The starting design was a nanobody that sat against the helices of its target, a sulfurtransferase of the TusA family, using all three CDR loops and part of its framework.

The target sequence: MGEIRVDVRGETCPVPLVEMRKAVKKASPGDIIEIVGTHPASKKEIPMAAHALAIKIISDEQIGDEWKIILQR

The starting nanobody: EVQLVESGGGLVQPGGSLRLSCAASGFTVSSAFTGWFRQAPGQEREFVAAILRLYGIQDYSDSAEGRFTISRDNAKNTVYLQMNSLKPEDTGVYFCARVAEDEGGGLYKVWGQGTQVTVSS

Modelled complex:
């Protein structure tokens, strides 16, 4: 079981989406991808991109100024 | 109302090419998360390619990478899938889909009717 962590805190569009795509390509089926960031637009865009790519969303939460999204390949 | 209409499917020999079109209405393709999926008989729909919002970020399944190209024409509000080097295993119904959000924030896909692609030797 693999786990990939992506830290895009402080980054703005399109960097969080680009990094999410890279992580998805690197992951094996079943791997967990944890993405942390701060850009409000990306918190909405990443779940929509996951749906478009048929990637499972495990969780999607906001913690203060940061958000964390957990995906499973 | 949101609608997606696929066209361009057909019968083609292995190694051939087809260009699929997904004409959209009720939303703007440049601001949407849009993808192509395919379904062989007895199988679940599988991801083929996606194009993501204003940035035009493209992504492909492993089987499509290097052979298929997703693109869009914003003036015609249409998304395309150029399929080259087609193989018999590419046979199936190809669906265009757009990601949408319901009243409660849940995400789902709005699907077109599909267009048949048959690759036969």
């Amino acid at each position: 079981m693999g786990e990939i962590r992506v830290d895009v805190r402080g980054e703005t569009c399109p960097v969080p989406l680009v990094e999410m795509r890279k992580a998805v390509k690197k992951a094996s089926p079943g791997d967990i991808i944890e993405i942390v960031g701060t850009h409000p637009a990306s918190k909405k865009e990443i779940p929509m991109a996951a749906h478009a790519l048929a990637i499972k969303i495990i969780s999607d939460e906001q913690i203060g100024d940061e958000w964390k999204i957990i995906l499973q390949r | 109302e949101v609608q997606l209409v696929e066209s361009g499917g057909g019968l083609v020999q292995p190694g051939g090419s087809l260009r699929l079109s997904c004409a959209a209405s009720g939303f703007t393709v440049s601001s949407a998360f849009t993808g192509w999926f395919r379904q062989a008989p007895g199988q679940e729909r599988e991801f083929v390619a996606a194009i993501l919002r204003l940035y035009g970020i493209q992504d492909y399944s492993d089987s499509a990478e290097g052979r298929f190209t997703i693109s869009r024409d914003n003036a015609k509000n249409t998304v395309y899938l150029q399929m080259n080097s087609l193989k018999p295993e590419d046979t199936g119904v190809y669906f265009c889909a757009r990601v949408a959000e319901d009243e409660g924030g849940g995400l789902y896909k709005v699907w077109g009717q599909g267009t048949q692609v048959t690759v036969s030797s």

CDR1 and CDR3 lay along the target helix running from K44 to L53. CDR2 reached from that helix to the one carrying L17, R21 and K25, and on to the target's loop residues C13 and P14. Every structure and effect on binding I describe came from computation, with no experiment behind it.

The first candidate was Q58I in CDR2, where the binder's glutamine made a backbone hydrogen bond to target R21. It was predicted to enhance binding and was carried forward. The hydrogen bond remained, and the neighbouring binder residue I57 gained contacts with target V18 and R21. The branched side chain may have helped indirectly, by steadying this strand.

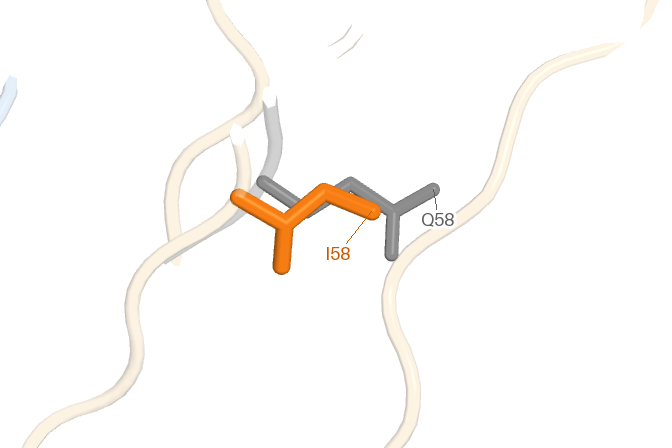
Q58I, with the old side chain gray and the new one orange; target residues, otherwise blue, are too distant to appear here. In every panel, a dashed line is a polar contact in that particular model; a bond that most other predictions lack is treated as absent in the text.

Next came Y55K in CDR2. The tyrosine lay against target C13, P14, L17 and E45, and hydrogen-bonded to E45. In the prediction, this candidate underperformed the best design so far. Lysine found no lasting partner, and the binder also lost I57's contact with target R21 and E101's salt bridge to target K44. A flexible, charged chain apparently could not replace the ring, even with a glutamate nearby.

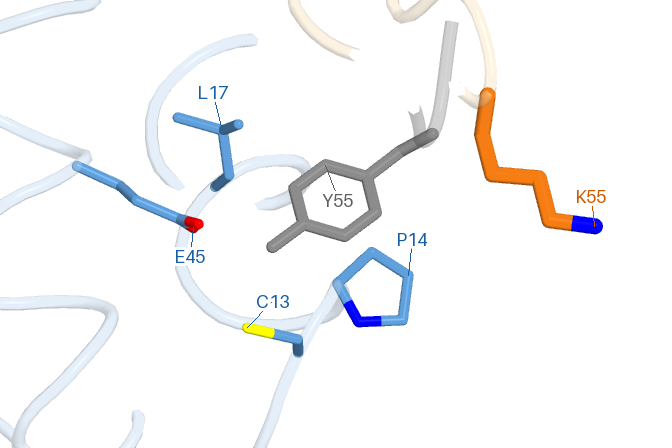
Y55K beside target C13, P14, L17 and E45.

I57Y put an aromatic ring in place of the CDR2 isoleucine resting on target L17, V18 and R21. Predicted affinity stayed about level, so isoleucine remained. Tyrosine covered the same residues, but binder Y55 lost touch with target C13, and binder Y60 lost its backbone hydrogen bond to target K25. The extra bulk seemed to bring no net benefit.

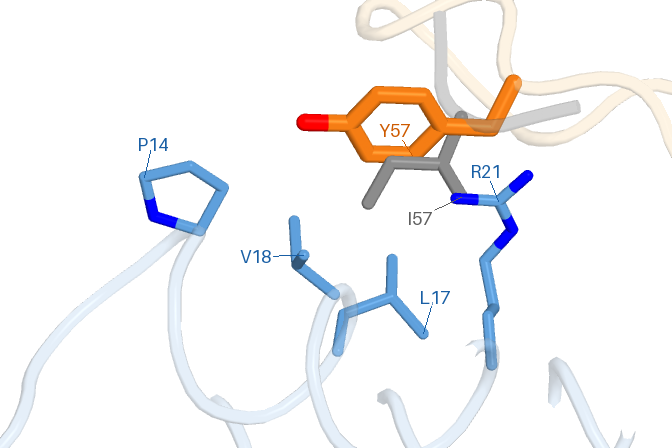
I57Y with target P14, L17, V18 and R21.

Y55S left a small hydroxyl side chain where the binder's tyrosine had spanned target C13, P14, L17 and E45. This was predicted to reduce binding sharply. The complex could not be modelled reliably, but serine was probably too short to cover that surface.

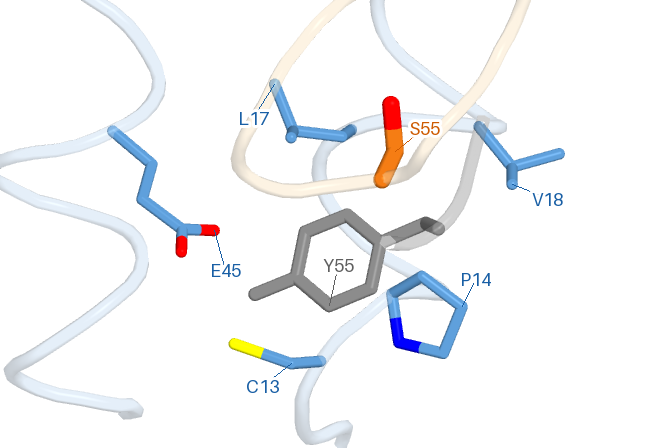
Y55S laid onto the earlier design's pose, with target C13, P14, L17, V18 and E45.

L52D changed a CDR2 leucine that leaned on target A49. Its computed binding fell far below that of the best design so far. No dependable pose emerged. An alanine methyl group offers a carboxylate nothing in exchange for the water it must shed, which likely made the charge costly.

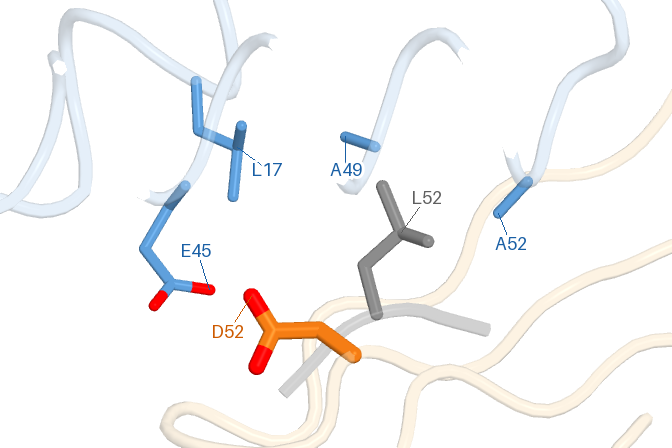
L52D near target L17, E45, A49 and A52.

Y55F kept the binder's ring, which touched target C13, P14, L17 and E45, and removed only its hydroxyl. Expected affinity went down, and the binder's placement became uncertain. The loss was smaller than with serine, suggesting that the ring mattered and that the hydroxyl also contributed in this design, perhaps through the hydrogen bond to target E45.

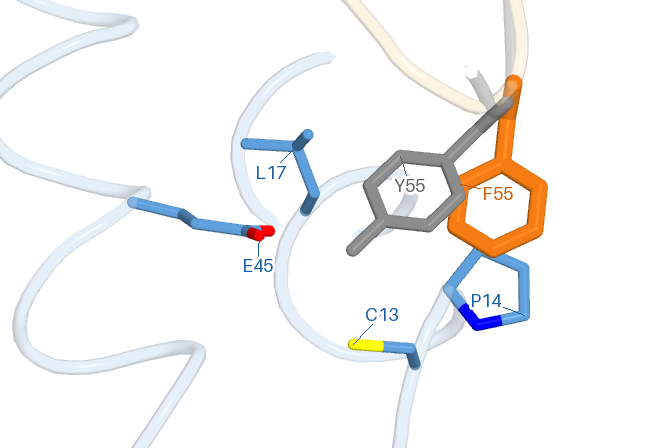
Y55F alongside target C13, P14, L17 and E45.

Over in CDR1, F33R replaced a phenylalanine lying across target E45, M48 and A49. The prediction was a large reduction in binding, with no trustworthy arrangement of the two proteins. Although arginine can pair with glutamate, here it probably brought charge onto a largely nonpolar patch.

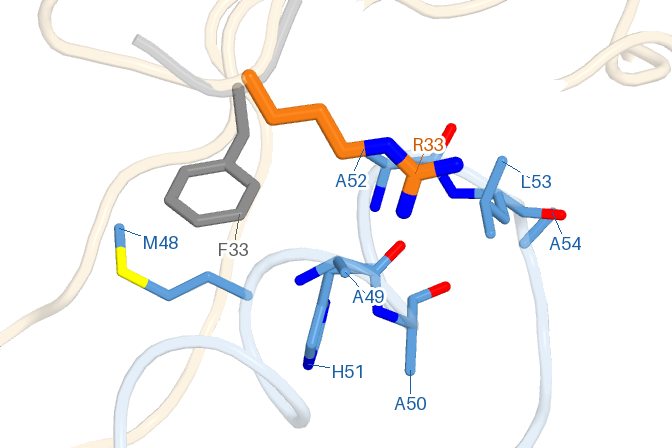
F33R superimposed on the earlier design's pose, with target residues M48 through A54.

F33I kept that position hydrophobic, swapping the ring on target E45, M48 and A49 for a branched chain. In the model it underperformed the best design so far by a wide margin, and its contacts could not be assigned with confidence. Hydrophobicity alone seemed insufficient, perhaps because isoleucine lacked the ring's reach and flat face.

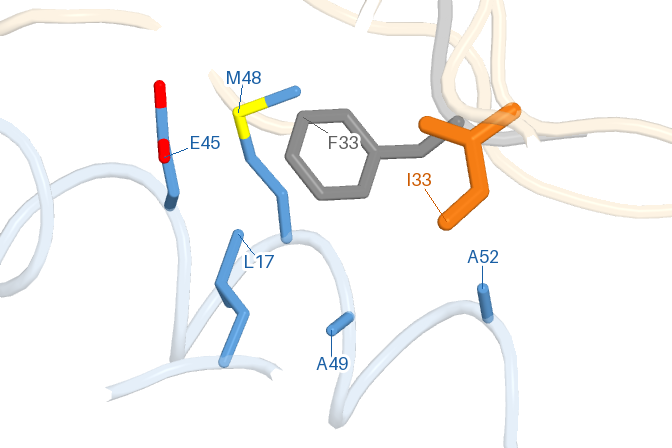
F33I with target L17, E45, M48, A49 and A52.

A50D altered a small CDR2 residue that had touched target A52 in the starting design. Predicted affinity dropped steeply, and the pose was unresolved. As at binder position 52, I would suspect the cost of burying an acid, here with added bulk.

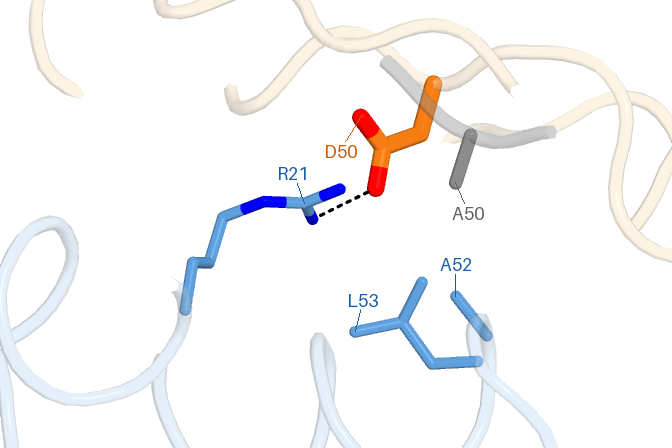
A50D near target R21, A52 and L53.

R53G removed the CDR2 side chain that formed a salt bridge with target E45. It was predicted to enhance binding greatly, and it joined Q58I in the best design so far. Glycine made no lasting contact itself. Binder L52 now reached target L53, while binder Y55 gave up target L17 and E45, hydrogen bond included, and kept C13 and P14. Those contacts did not readily explain so large a gain. Glycine may have let the loop adopt a more comfortable shape, worth more than the salt bridge.

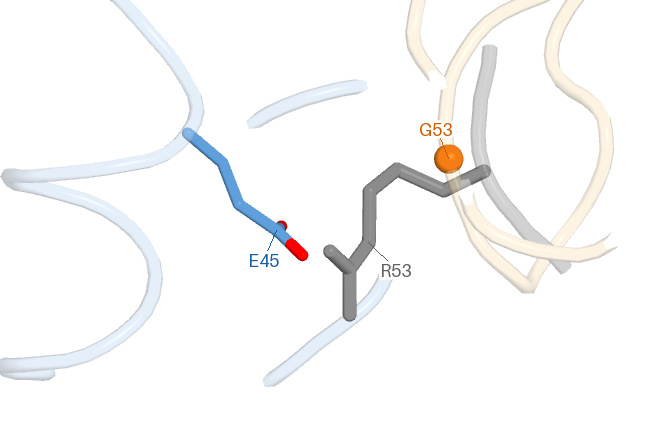
R53G beside target E45.

I58L revisited the CDR2 position whose backbone bonded to target R21. It roughly matched the best design so far in predicted binding and was not kept. The hydrogen bond persisted, as one would expect of a backbone interaction. Since leucine served about equally, the earlier gain probably did not require isoleucine's particular branching.

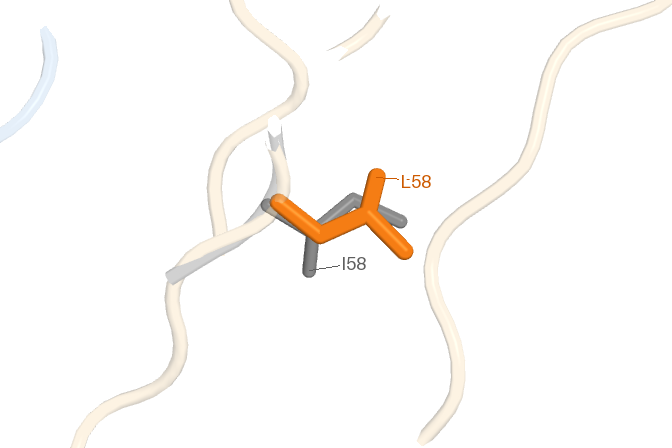
I58L, with no target residue near enough to draw.

In CDR3, V99I enlarged a valine nestled against target M48, H51 and A52. Computed affinity was essentially flat, and valine stayed. Isoleucine touched the same residues. Binder F33, F47 and D59 gained packing with target L17, A52 and K25 respectively, while binder F37 lost target A54. The site apparently had room for the extra carbon without rewarding it.

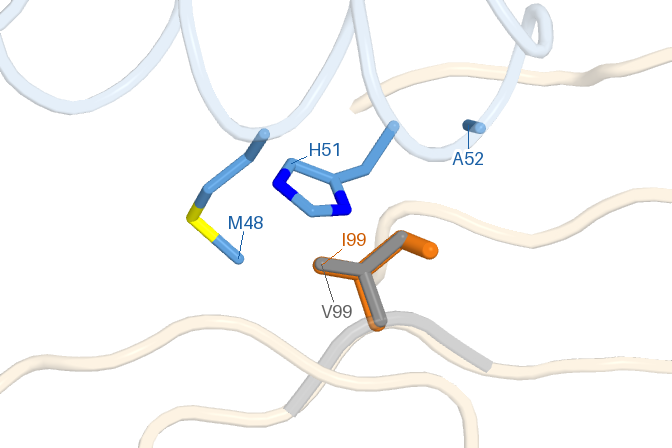
V99I against target M48, H51 and A52.

K109L, also in CDR3, replaced a lysine that hydrogen-bonded to the backbone of target H51. Binding was predicted to weaken greatly, and no reliable pose was found. Leucine's side chain cannot donate a hydrogen bond, so the binder may have lost an anchor near the end of the target helix, where exposed carbonyls suit a positive charge.

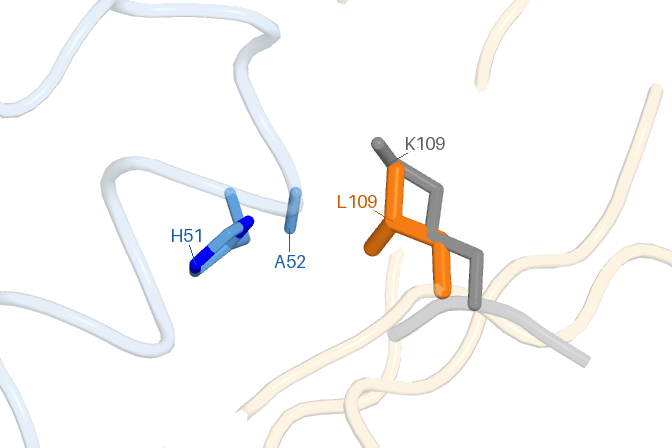
K109L with target H51 and A52.

Y55R changed the binder tyrosine that by now touched only target C13 and P14. The calculation placed it far behind the best design so far and left its position on the target in doubt. Even without its hydrogen bond, tyrosine seemed important, plausibly because aromatic rings stack well on proline.

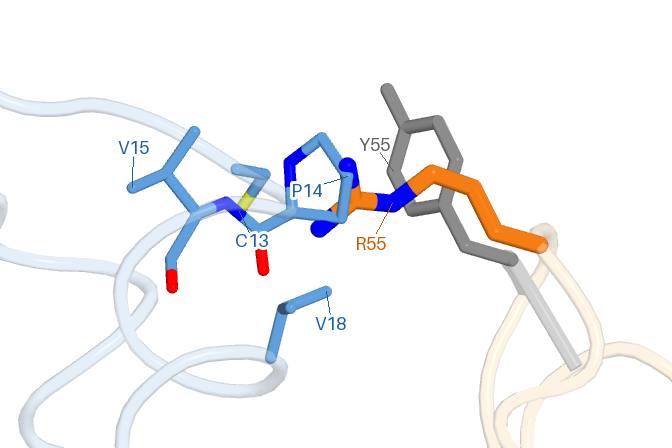
Y55R laid over the earlier design's pose, with target C13, P14, V15 and V18.

F33K put lysine in place of the CDR1 ring covering target E45, M48 and A49. Expected affinity fell a long way, with no convincing model of the complex. This echoed arginine and again suggested that the patch tolerated charge poorly.

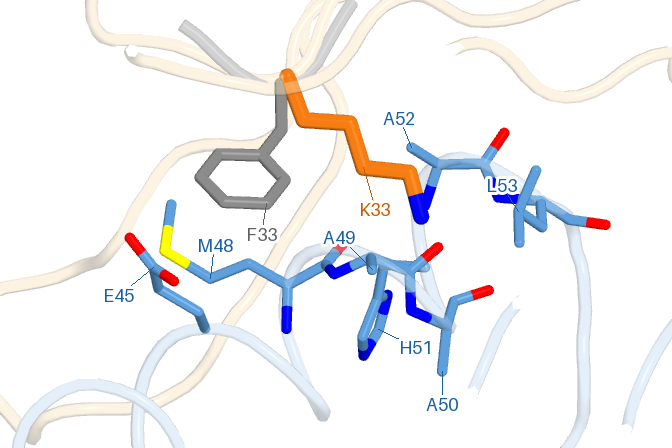
F33K placed on the earlier design's pose, with target E45 and M48 through L53.

One residue along, T34M changed a CDR1 threonine that had no consistent contact with the target. It was predicted to enhance binding and was carried forward with R53G/Q58I. Methionine only grazed target A52, and binder L52 lost its contact with target L53, so the interface offered little explanation. Better packing within the nanobody was one possibility.

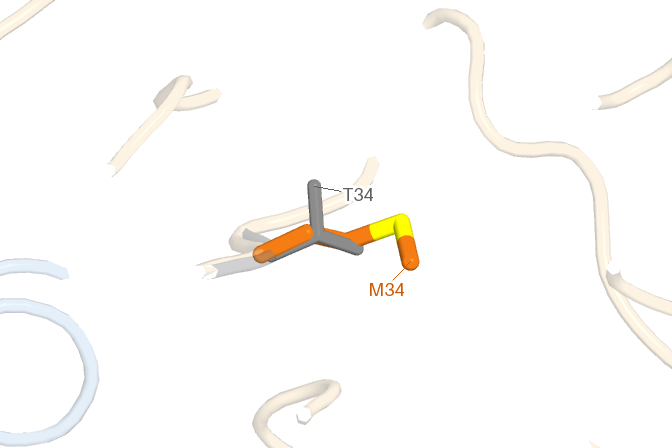
T34M, with no target residue within drawing distance.

F33M offered a long, uncharged side chain in place of the phenylalanine on target E45, M48 and A49. It underperformed the best design so far in modelled binding. Methionine kept those contacts, while binder L52 and K109 gained packing on target L53 and H51 respectively. The setback was milder than with isoleucine or the charged residues, suggesting that nonpolar reach preserved the fit but a rigid ring filled it better.

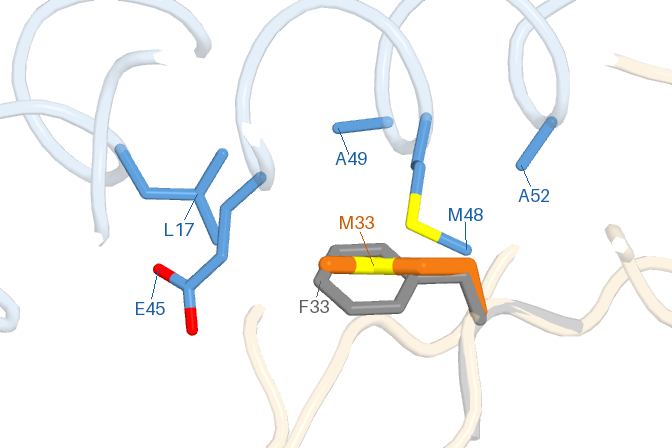
F33M among target L17, E45, M48, A49 and A52.

S31T added a methyl group to a CDR1 serine that made no regular contact with the target. Predicted affinity hardly moved, and serine was retained. Threonine found no partner either, consistent with a position outside the interface.

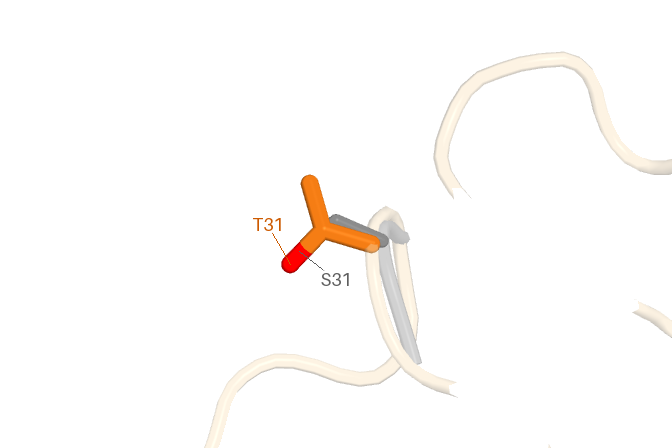
S31T, with no target residue close enough to show.

Y55R was then tried in the design carrying T34M, again replacing the ring on target C13 and P14. It was predicted to reduce binding severely. Arginine touched P14 but not C13, and binder A50 picked up a contact with target A52. Like lysine, arginine seemed a poor substitute for an uncharged aromatic surface at this loop.

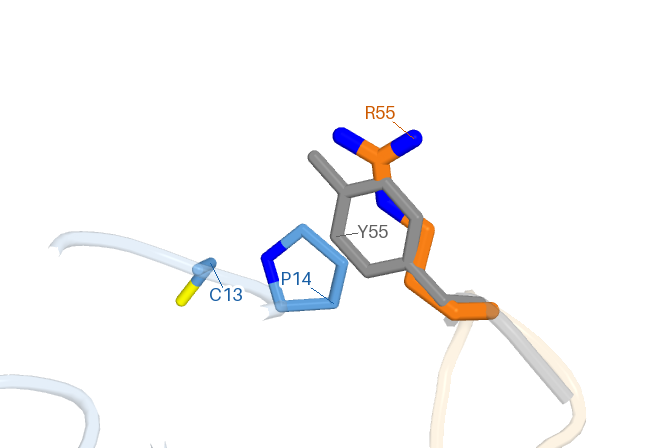
Y55R beside target C13 and P14.

The best design overall was T34M/R53G/Q58I, with a confidently modelled interface and predicted binding far better than that of the start.

Its sequence: EVQLVESGGGLVQPGGSLRLSCAASGFTVSSAFMGWFRQAPGQEREFVAAILGLYGIIDYSDSAEGRFTISRDNAKNTVYLQMNSLKPEDTGVYFCARVAEDEGGGLYKVWGQGTQVTVSS

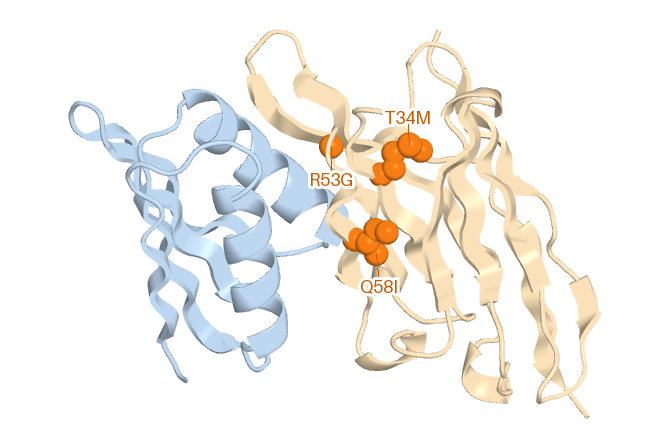
The whole final complex, with the target pale blue, the binder pale orange and the T34M/R53G/Q58I side chains as orange spheres.

So what did this target want from a binder? The predictions favored aromatic rings at binder positions 33 and 55: phenylalanine over target E45, M48 and A49, and tyrosine against target C13 and P14. They also favored keeping binder K109, with its hydrogen bond to the backbone of target H51. Binder I57 and V99 supplied nonpolar packing on the helices and tolerated the larger residues tried. Salt bridges from binder D59 and E65 to target K25, from D59 to target R21, and from binder E101 to target K44 remained in the final model, though no substitution tested them.

The predicted gains came from side chains that touched the target little or not at all: methionine at binder position 34, glycine at 53, and isoleucine at 58, where leucine did about as well. What the predictions argued against was aspartate at binder positions 50 and 52, leucine at 109, and trading either aromatic ring for something smaller or charged.